# An antibody Fv against a Nocardiopsis DUF4873 protein

The target is a DUF4873 domain-containing protein from Nocardiopsis: MSGMGDDEEEYRGPVTLVFDGRPVEAEAFIAGHFDPLTGAYAWVGRVGPHPGVAAEYDAGNTAVLVRTPEGHEGAGRLTDRNVWGGHRLQGTGAPPFAVPVVDPAED

The starting binder is an antibody Fv: VH: EVQLVESGGGLVQPGGSLRLSCAASGFTFSNTDIHWVRQATGKGLEWVSGINPLGFIAYPDSVKGRFTISRENAKNSLYLQMNSLRAGDTAVYYCARDFDDIRLLDVAMEVWGQGTTVTVSS VL: DIQMTQSPSTLSASVGDRVTITCRASQSVGDKLAWYQQKPGKAPKLLIYKASSLQSGVPSRFSGSGSGTEFTLTISSLQPDDFATYYCKQHNRGETFGQGTKVEIK

In silico complex, binder last:
């Protein structure tokens, strides 16, 4: 067993993608970590195939607000289309899922 | 170490069925894109099917309707159910995995098994 | 379906030669192209991904270039270990391999 366990936070499930106020419901797999080089949280993932997401991407509307059912939000961007017909998603700053607070007593 | 081990190949008559398995180890199987690729003797590589971490599946027209890919993440296993087999399905079948880094999604088949042989013959 | 056509189908070369293999897509695949090496009786091995990125552990004599519909794999100075068959593969729509290029000793 590694001494670090899972150092990435991840979310797999339904999301609401908001393109300039236009919501689209889709499935996503997202993971993130704190990047000490930039001093910011970074997250990346993929959105499952969805005609509405594809239409926005093909129209050049790549900026997206990502919302999960628990109410967390992250600002992100669609960056590529994958072989499955879905899209690559990435962002920095607040992720669209809960990030555990680091216990100060450990350091 | 990262490994993919295929099994379930064999001799089958035209119209028959086989189920191939691929056992994965050394990585987080549930987070990966994974594929079946086949190669007839003396011929090139042909993609047969793929399945991603969200469970989305893709097939080429040549096998659509006859082959079914599935995965059991709890058992680190990938499967290919092949029905209505034809002589043209005779090949070595490889299991192949994309990169195991979410930052490098949908890039290339990085890790390959050694293959299992399917022979469809009267 | 996106068709991938490699040329040449076979080439003969000597150790030390510069070898160039080309791959053409029937429609644009952007940079979604990989190159694989395969030796008889073995599984393919990834060499290049995203058209030009070298896979870890692959010698620097291998390089890839191109985008869109035209791609090139170059071996700058052929070594004995490089006699093999090479395949390109696109992943823009489905997964399609080229028919392969066999590199033989001259």
């Amino acid at each position: 067993m590694s001494g670090m366990g899972d150092d990435e936070e991840e979310y797999r499930g339904p999301v609401t993608l908001v393109f300039d106020g236009r919501p689209v419901e889709a499935e996503a797999f997202i993971a993130g970590h704190f990047d000490p080089l930039t001093g910011a949280y970074a997250w990346v993932g993929r959105v499952g195939p969805h005609p509405g997401v594809a239409a926005e991407y093909d129209a050049g509307n790549t900026a997206v607000l990502v919302r999960t059912p628990e109410g967390h939000e992250g600002a992100g961007r669609l960056t590529d289309r994958n072989v499955w017909g879905g899209h690559r998603l990435q962002g920095t700053g607040a992720p669209p899922f809960a990030v555990p607070v680091v216990d100060p007593a450990e350091d | 170490e990262v490994q993919l081990v295929e099994s379930g190949g064999g001799l089958v008559q035209p119209g028959g069925s086989l189920r191939l398995s691929c056992a994965a180890s050394g990585f987080t199987f549930s987070n990966t894109d994974i594929h079946w690729v086949r190669q007839a003797t003396g011929k090139g590589l042909e993609w047969v099917s793929g399945i991603n971490p969200l469970g989305f599946i893709a097939y080429p027209d040549s096998v659509k309707g006859r082959f079914t890919i599935s995965r059991e993440n709890a058992k680190n296993s990938l499967y290919l159910q092949m029905n209505s087999l034809r002589a043209g399905d005779t090949a070595v079948y490889y299991c192949a995995r994309d990169f195991d880094d979410i930052r490098l999604l949908d890039v290339a088949m990085e890790v390959w098994g050694q293959g299992t042989t399917v022979t469809v013959s009267s | 379906d996106i068709q991938m056509t490699q040329s040449p189908s076979t080439l003969s070369a000597s150790v030390g030669d510069r070898v160039t293999i080309t791959c053409r897509a029937s429609q644009s695949v952007g940079d979604k192209l990989a190159w694989y090496q395969q030796k008889p009786g073995k599984a393919p091995k990834l060499l290049i991904y995203k058209a030009s990125s070298l896979q870890s552990g692959v010698p620097s004599r291998f390089s890839g270039s191109g985008s869109g519909t035209e791609f090139t794999l170059t071996i700058s100075s052929l070594q004995p270990d490089d006699f093999a068959t090479y395949y390109c593969k696109q992943h823009n729509r489905g997964e399609t391999f080229g028919q392969g290029t066999k590199v033989e000793i001259k």

Binder residues are marked HC (heavy chain) or LC (light chain), and unmarked residues belong to the target. Numbering is sequential along each chain, not by an antibody scheme.

The site combines a strand surface, carrying F29 and the charged R12, R46, D80, R81 and R88, with loops that present P49, V83 and W84. The heavy chain makes most of the starting contacts, while the light chain reaches D80, R81 and V83.

All structures here, and all judgments of stronger or weaker binding, come from computation rather than measurement. Each trial modifies the template, meaning the best design so far.

## 1. LC G30R

LC G30R seems to leave predicted affinity intact. The glycine in CDR-L1 has no steady target contact, whereas arginine forms a salt bridge with D80 and a hydrogen bond to the R81 backbone. However, it sits near the positive charge of R81, and LC K32 loses its own bond to that backbone, so gains and costs may cancel. The template is unchanged.

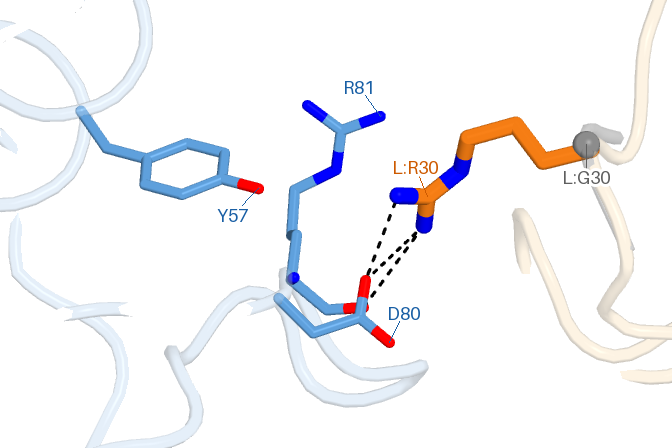
LC G30R beside Y57, D80 and R81, with the old side chain gray, the new one orange and target residues blue. The close-ups each come from a single predicted structure, whose polar contacts are dashed; the text goes by what most predictions agree on, which may be fewer bonds.

## 2. HC L54F/LC G30R

With the template as the baseline, HC L54F/LC G30R raises predicted affinity. In CDR-H2, leucine lies against R12, A28, F29 and R46. Phenylalanine keeps F29 and R46 and exchanges the others for E27, G48 and P49. LC R30 again engages D80 and the R81 backbone. Since that substitution was neutral alone, the gain probably comes from the broad aromatic ring spanning strand and loop. Both substitutions enter the template.

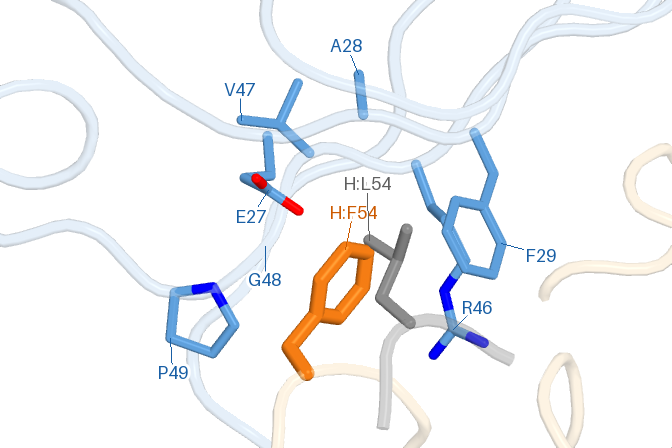
HC L54F among E27, F29, R46, G48 and P49.

## 3. HC R103V

The predicted affinity of HC R103V is compromised. This CDR-H3 arginine rests against E8 and V44 and forms a salt bridge with E8. Valine retains only V44, suggesting that a short, neutral side chain lacks useful reach or charge. The template keeps arginine.

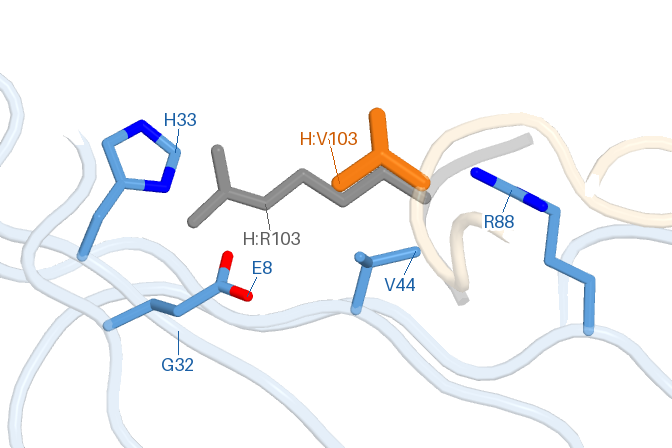
HC R103V near E8, H33, V44 and R88.

## 4. HC D33E

Following HC D33E, the binder is predicted to bind far more weakly. The CDR-H1 aspartate pairs with R46 and both touches and hydrogen-bonds to W84. The variant cannot be placed reliably on the target, so its contacts are unknown. Glutamate preserves the charge but adds a methylene, which may push the carboxylate out of position. Aspartate stays.

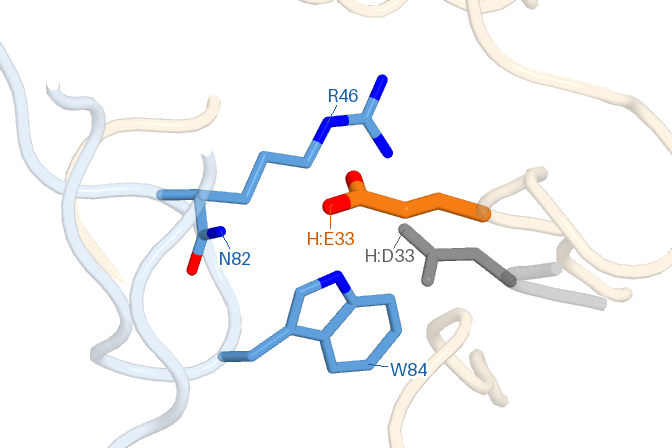
HC D33E with R46, N82 and W84.

## 5. HC R103F

When you put HC R103F into the binder, modelled affinity falls. The ring lies against H33 and V44, and its backbone hydrogen-bonds to R88, but the E8 salt bridge disappears, as does packing between HC N31 and R12. Hydrophobic bulk apparently cannot replace what the flexible, charged arginine offers, and the substitution is dropped.

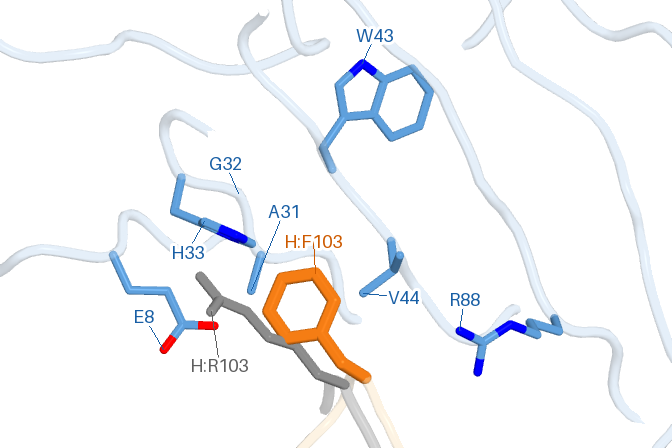
HC R103F alongside E8, H33, V44 and R88.

## 6. HC F56L/LC E95T

HC F56L/LC E95T seems to diminish computed affinity. In CDR-H2, leucine keeps the phenylalanine's contact with P49 and adds W84. In CDR-L3, threonine only grazes V83, as glutamate did. These contacts do not explain the decline, and this trial cannot separate the two substitutions. Neither is kept.

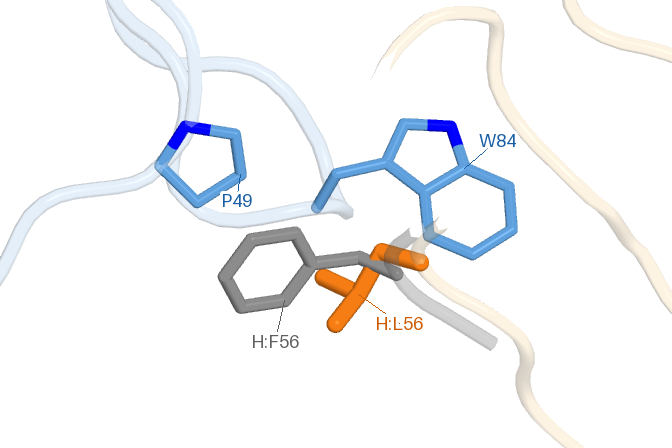
HC F56L next to P49 and W84.

## 7. HC F54Y/HC R103M

Relative to the template, HC F54Y/HC R103M lowers predicted affinity. Tyrosine adds only a hydroxyl, yet it merely brushes the surface that phenylalanine covered. Methionine keeps V44 and makes a backbone hydrogen bond to R88, but cannot form the E8 salt bridge. Contacts around W84 also rearrange: HC G50 and HC F56 gain backbone hydrogen bonds to it, while HC D33 loses its bond. Either substitution could be responsible, and both are discarded.

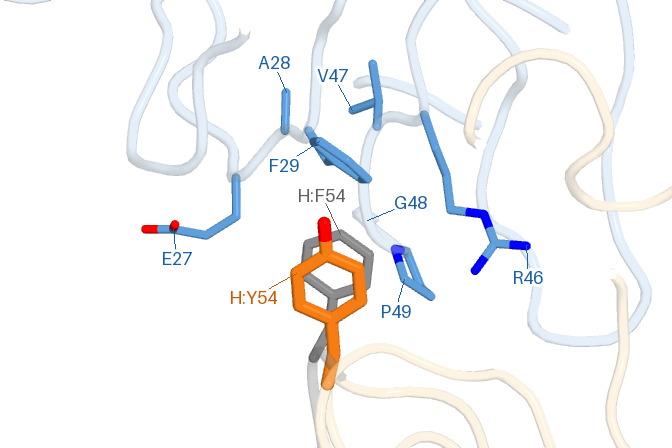
HC F54Y among E27, A28, F29, R46 and G48.

## 8. HC F56L

For HC F56L alone, predicted affinity is severely compromised. Phenylalanine sits against P49, whereas the leucine variant yields no dependable bound structure. Flat aromatic faces often stack well on proline, which may be what leucine lacks. This implicates HC F56L in trial 6, though why that pair suffers less is unclear. Phenylalanine remains.

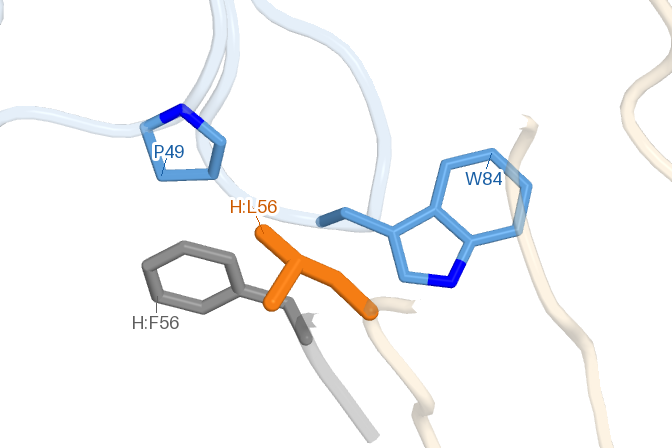
HC F56L with P49 and W84.

## 9. HC I102L

After HC I102L, the binder is expected to bind more strongly. Both isomers contact F29, I30 and A31 from CDR-H3, but leucine gives up R12, V44 and G45 and picks up R46. Moving the branch point away from the backbone may let it settle better on the strands; touching more residues need not mean a better fit. Leucine joins the template.

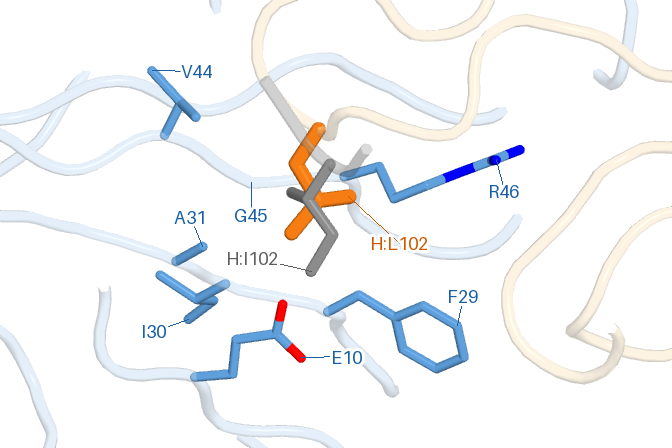
HC I102L beside F29, I30, A31, V44 and R46.

## 10. HC N52S

When you introduce HC N52S, predicted affinity falls sharply. Serine in CDR-H2 touches W84 just as asparagine does. Elsewhere, HC F54 loses P49, while HC S30 gains a backbone hydrogen bond to R12 and HC L102 reaches V44. These shifts do not account for so large a loss. Asparagine, which may help shape the loop, is retained.

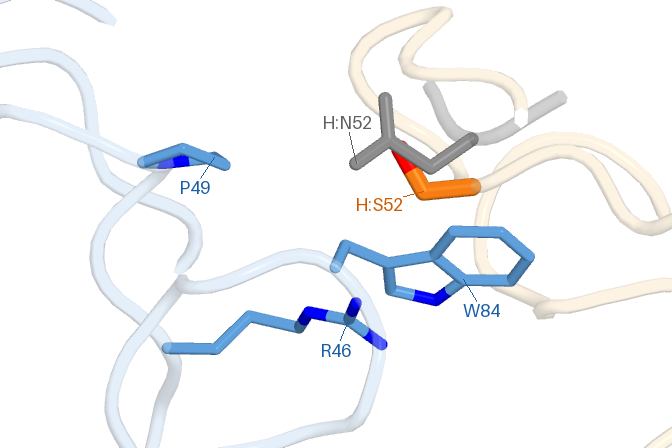
HC N52S near R46, P49 and W84.

## 11. HC N52Y/HC R103Y

HC N52Y/HC R103Y appears to reduce modelled affinity greatly. In the current template, HC N52 touches W84, and HC R103 touches V44 and bonds to R88 through its backbone. No trustworthy placement emerges for the variant. Tyrosine might crowd W84, but both positions have already proved sensitive, so neither can take sole blame. The template stands.

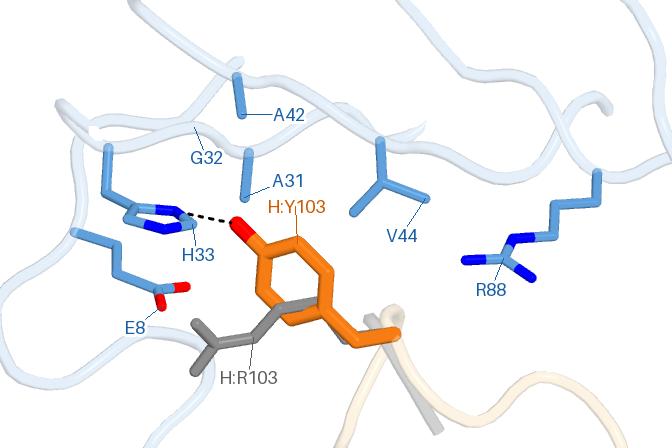
HC R103Y with E8, H33, V44 and R88.

## 12. HC P53L

Compared with the template, HC P53L raises computed affinity. The CDR-H2 proline touches only F29. Leucine keeps that contact, reaches R46 and makes a backbone hydrogen bond to R12. HC S30 also bonds to R12 and HC R103 to H33, although HC F54 loses P49. Releasing proline's backbone constraint may help the loop settle beside R12. The substitution is carried forward.

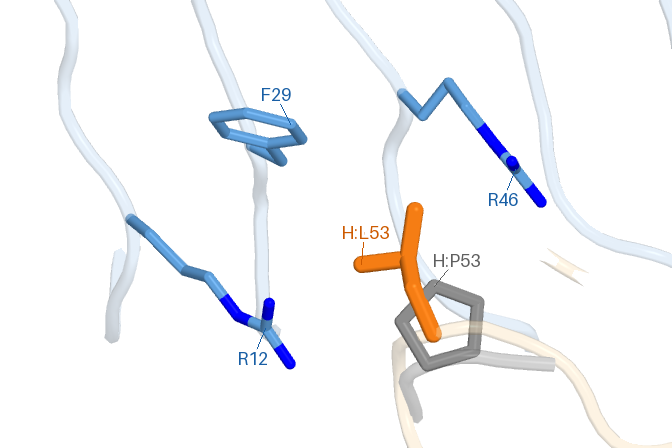
HC P53L beside R12, F29 and R46.

## 13. HC A58L/HC L105Y

Predicted affinity for HC A58L/HC L105Y is improved. In CDR-H2, leucine extends alanine's W84 contact to V83. In CDR-H3, the old leucine only skims D80, R88 and Q90, whereas tyrosine nestles against R46, D80, N82, H87 and R88. It also hydrogen-bonds to N82 and the backbones of G86 and R88. A ring with a polar tip plausibly suits this polar patch, but neither substitution is tested alone. Both enter the template.

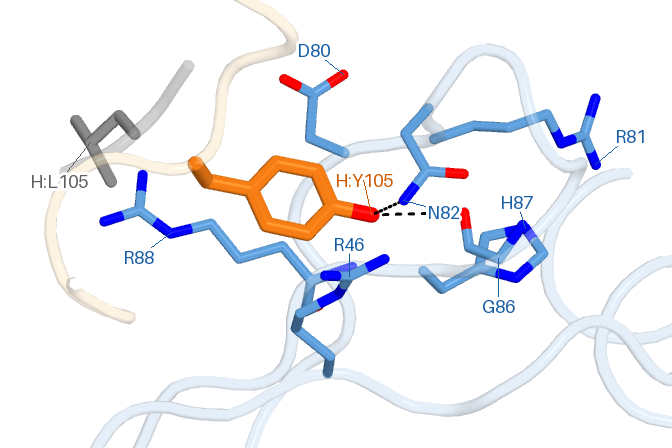
HC L105Y among R46, D80, N82, G86, H87 and R88.

## 14. HC F56H

Following HC F56H, the binder is predicted to bind about as strongly as before. Histidine preserves the P49 contact, though HC F54 loses V47. Set beside the leucine result, this suggests that a flat ring matters more here than hydrophobicity. The template keeps phenylalanine.

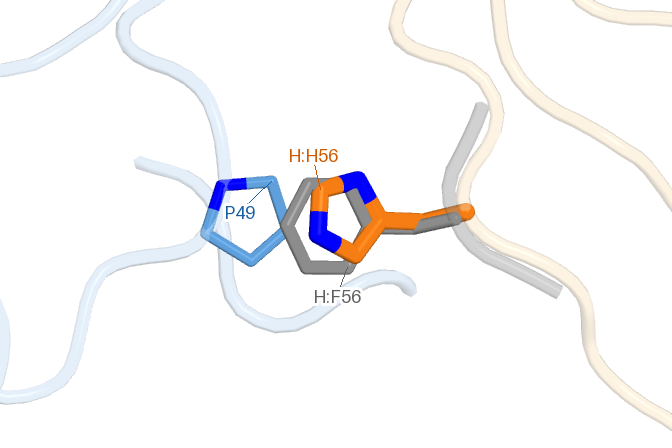
HC F56H next to P49.

## 15. HC V107Y

When you put HC V107Y into the binder, computed affinity holds. The CDR-H3 valine lies at the fringe of V83 and W84, while tyrosine contacts R46 and N82 and hydrogen-bonds to the latter. In exchange, HC Y105 loses R46 and HC R103 loses its backbone bond to R88. The two tyrosines may compete for the same surface. Valine stays.

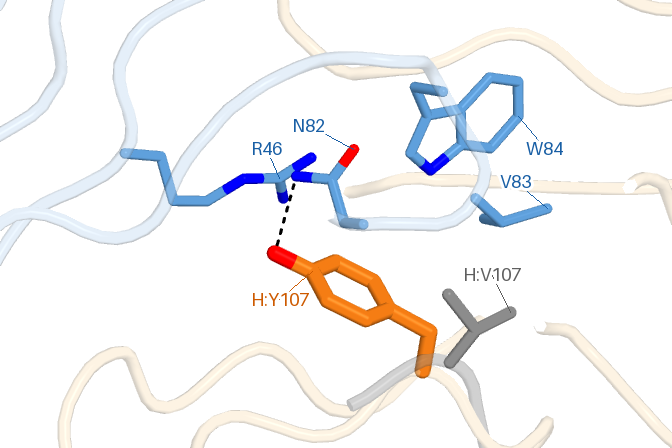
HC V107Y with R46, N82, V83 and W84.

## 16. HC L53Y/HC R103D

HC L53Y/HC R103D seems to diminish predicted affinity. Tyrosine retains leucine's packing against R12, F29 and R46 but loses the backbone hydrogen bond to R12. Aspartate replaces arginine's backbone bond to R88 with a salt bridge, and HC Y105 gains a bond to the H87 backbone. An attractive new charge pair thus guarantees no net gain, though the cost cannot be assigned to one substitution. Neither is adopted.

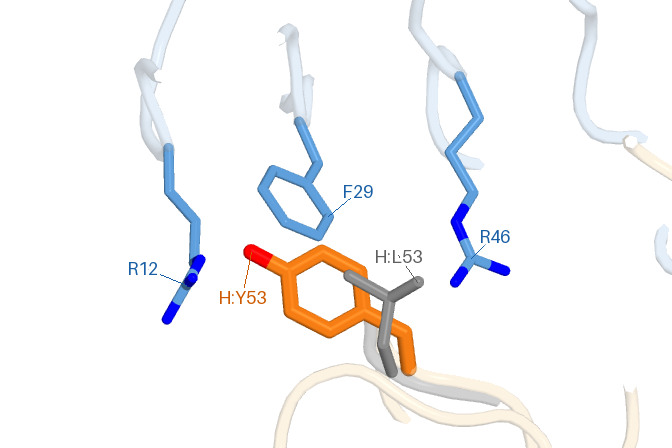
HC L53Y near R12, F29 and R46.

## 17. HC D33W/LC G94I

Against the template, HC D33W/LC G94I lowers modelled affinity. Tryptophan lies against R46, N82 and W84 but forfeits aspartate's salt bridge and hydrogen bond. Nearby, HC F56 gains contact with W84, while HC L53 loses R46 and HC F54 loses V47. In CDR-L3, isoleucine scarcely reaches V83, like glycine before it. Losing the polar contacts is a plausible cause, although the pairing leaves this unproven. The template is unchanged.

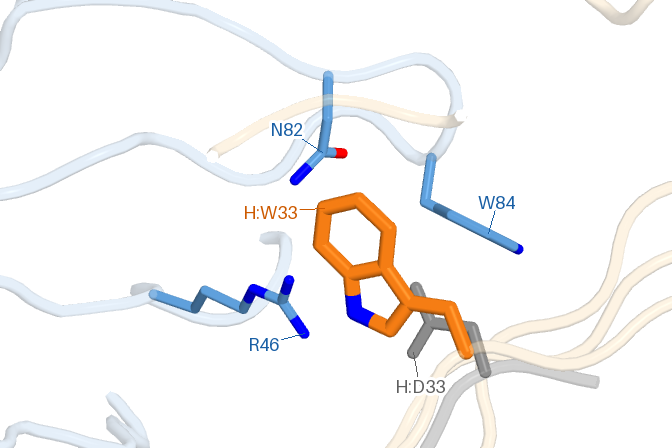
HC D33W beside R46, N82 and W84.

## 18. HC L53T

With HC L53T, predicted affinity is essentially unaltered. Threonine hydrogen-bonds to R12 but gives up leucine's packing against R12, F29 and R46, and HC S30 loses its backbone bond to R12. The gain in trial 12 may therefore owe more to removing proline while engaging R12 than to hydrophobic bulk. Leucine is retained.

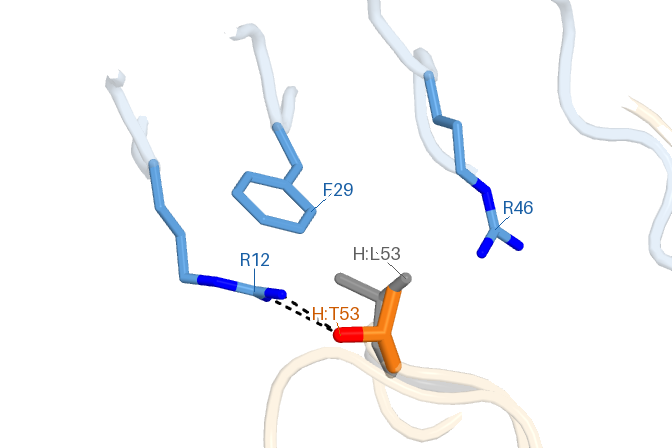
HC L53T with R12, F29 and R46.

## The final design and what the target wants

The best design is the template established in trial 13, carrying HC P53L/HC L54F/HC A58L/HC I102L/HC L105Y/LC G30R. It is predicted to bind far better than the starting Fv, and its interface is modelled with confidence.

Its sequence is: VH: EVQLVESGGGLVQPGGSLRLSCAASGFTFSNTDIHWVRQATGKGLEWVSGINLFGFILYPDSVKGRFTISRENAKNSLYLQMNSLRAGDTAVYYCARDFDDLRLYDVAMEVWGQGTTVTVSS VL: DIQMTQSPSTLSASVGDRVTITCRASQSVRDKLAWYQQKPGKAPKLLIYKASSLQSGVPSRFSGSGSGTEFTLTISSLQPDDFATYYCKQHNRGETFGQGTKVEIK

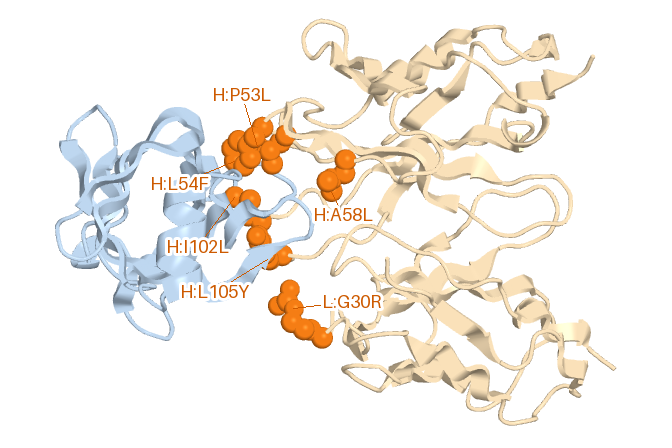
The final complex, with the target pale blue, the binder pale orange and side chains that differ from the start as orange spheres.

Around R46 and W84, the predictions favor precisely sized polar residues: aspartate at HC 33 and asparagine at HC 52. Across the surface from F29 to P49, they favor phenylalanine at HC 54, leucine at HC 102 and a flat ring, phenylalanine or histidine, at HC 56. At HC 53, leucine and threonine both serve, each bonding to R12.

Along the stretch from D80 to R88, tyrosine at HC 105 and leucine at HC 58 are favored as a pair. LC R30 and LC K32 complement D80, although adding the arginine alone brings no clear predicted benefit. Arginine remains preferred at HC 103, even though its partners vary between models.

The predictions argue against replacing that arginine with valine or phenylalanine, putting leucine at HC 56, or assuming that conservative substitutions at HC 33 and HC 52 are safe. They also give little reward for a new contact that displaces one a neighbor already makes.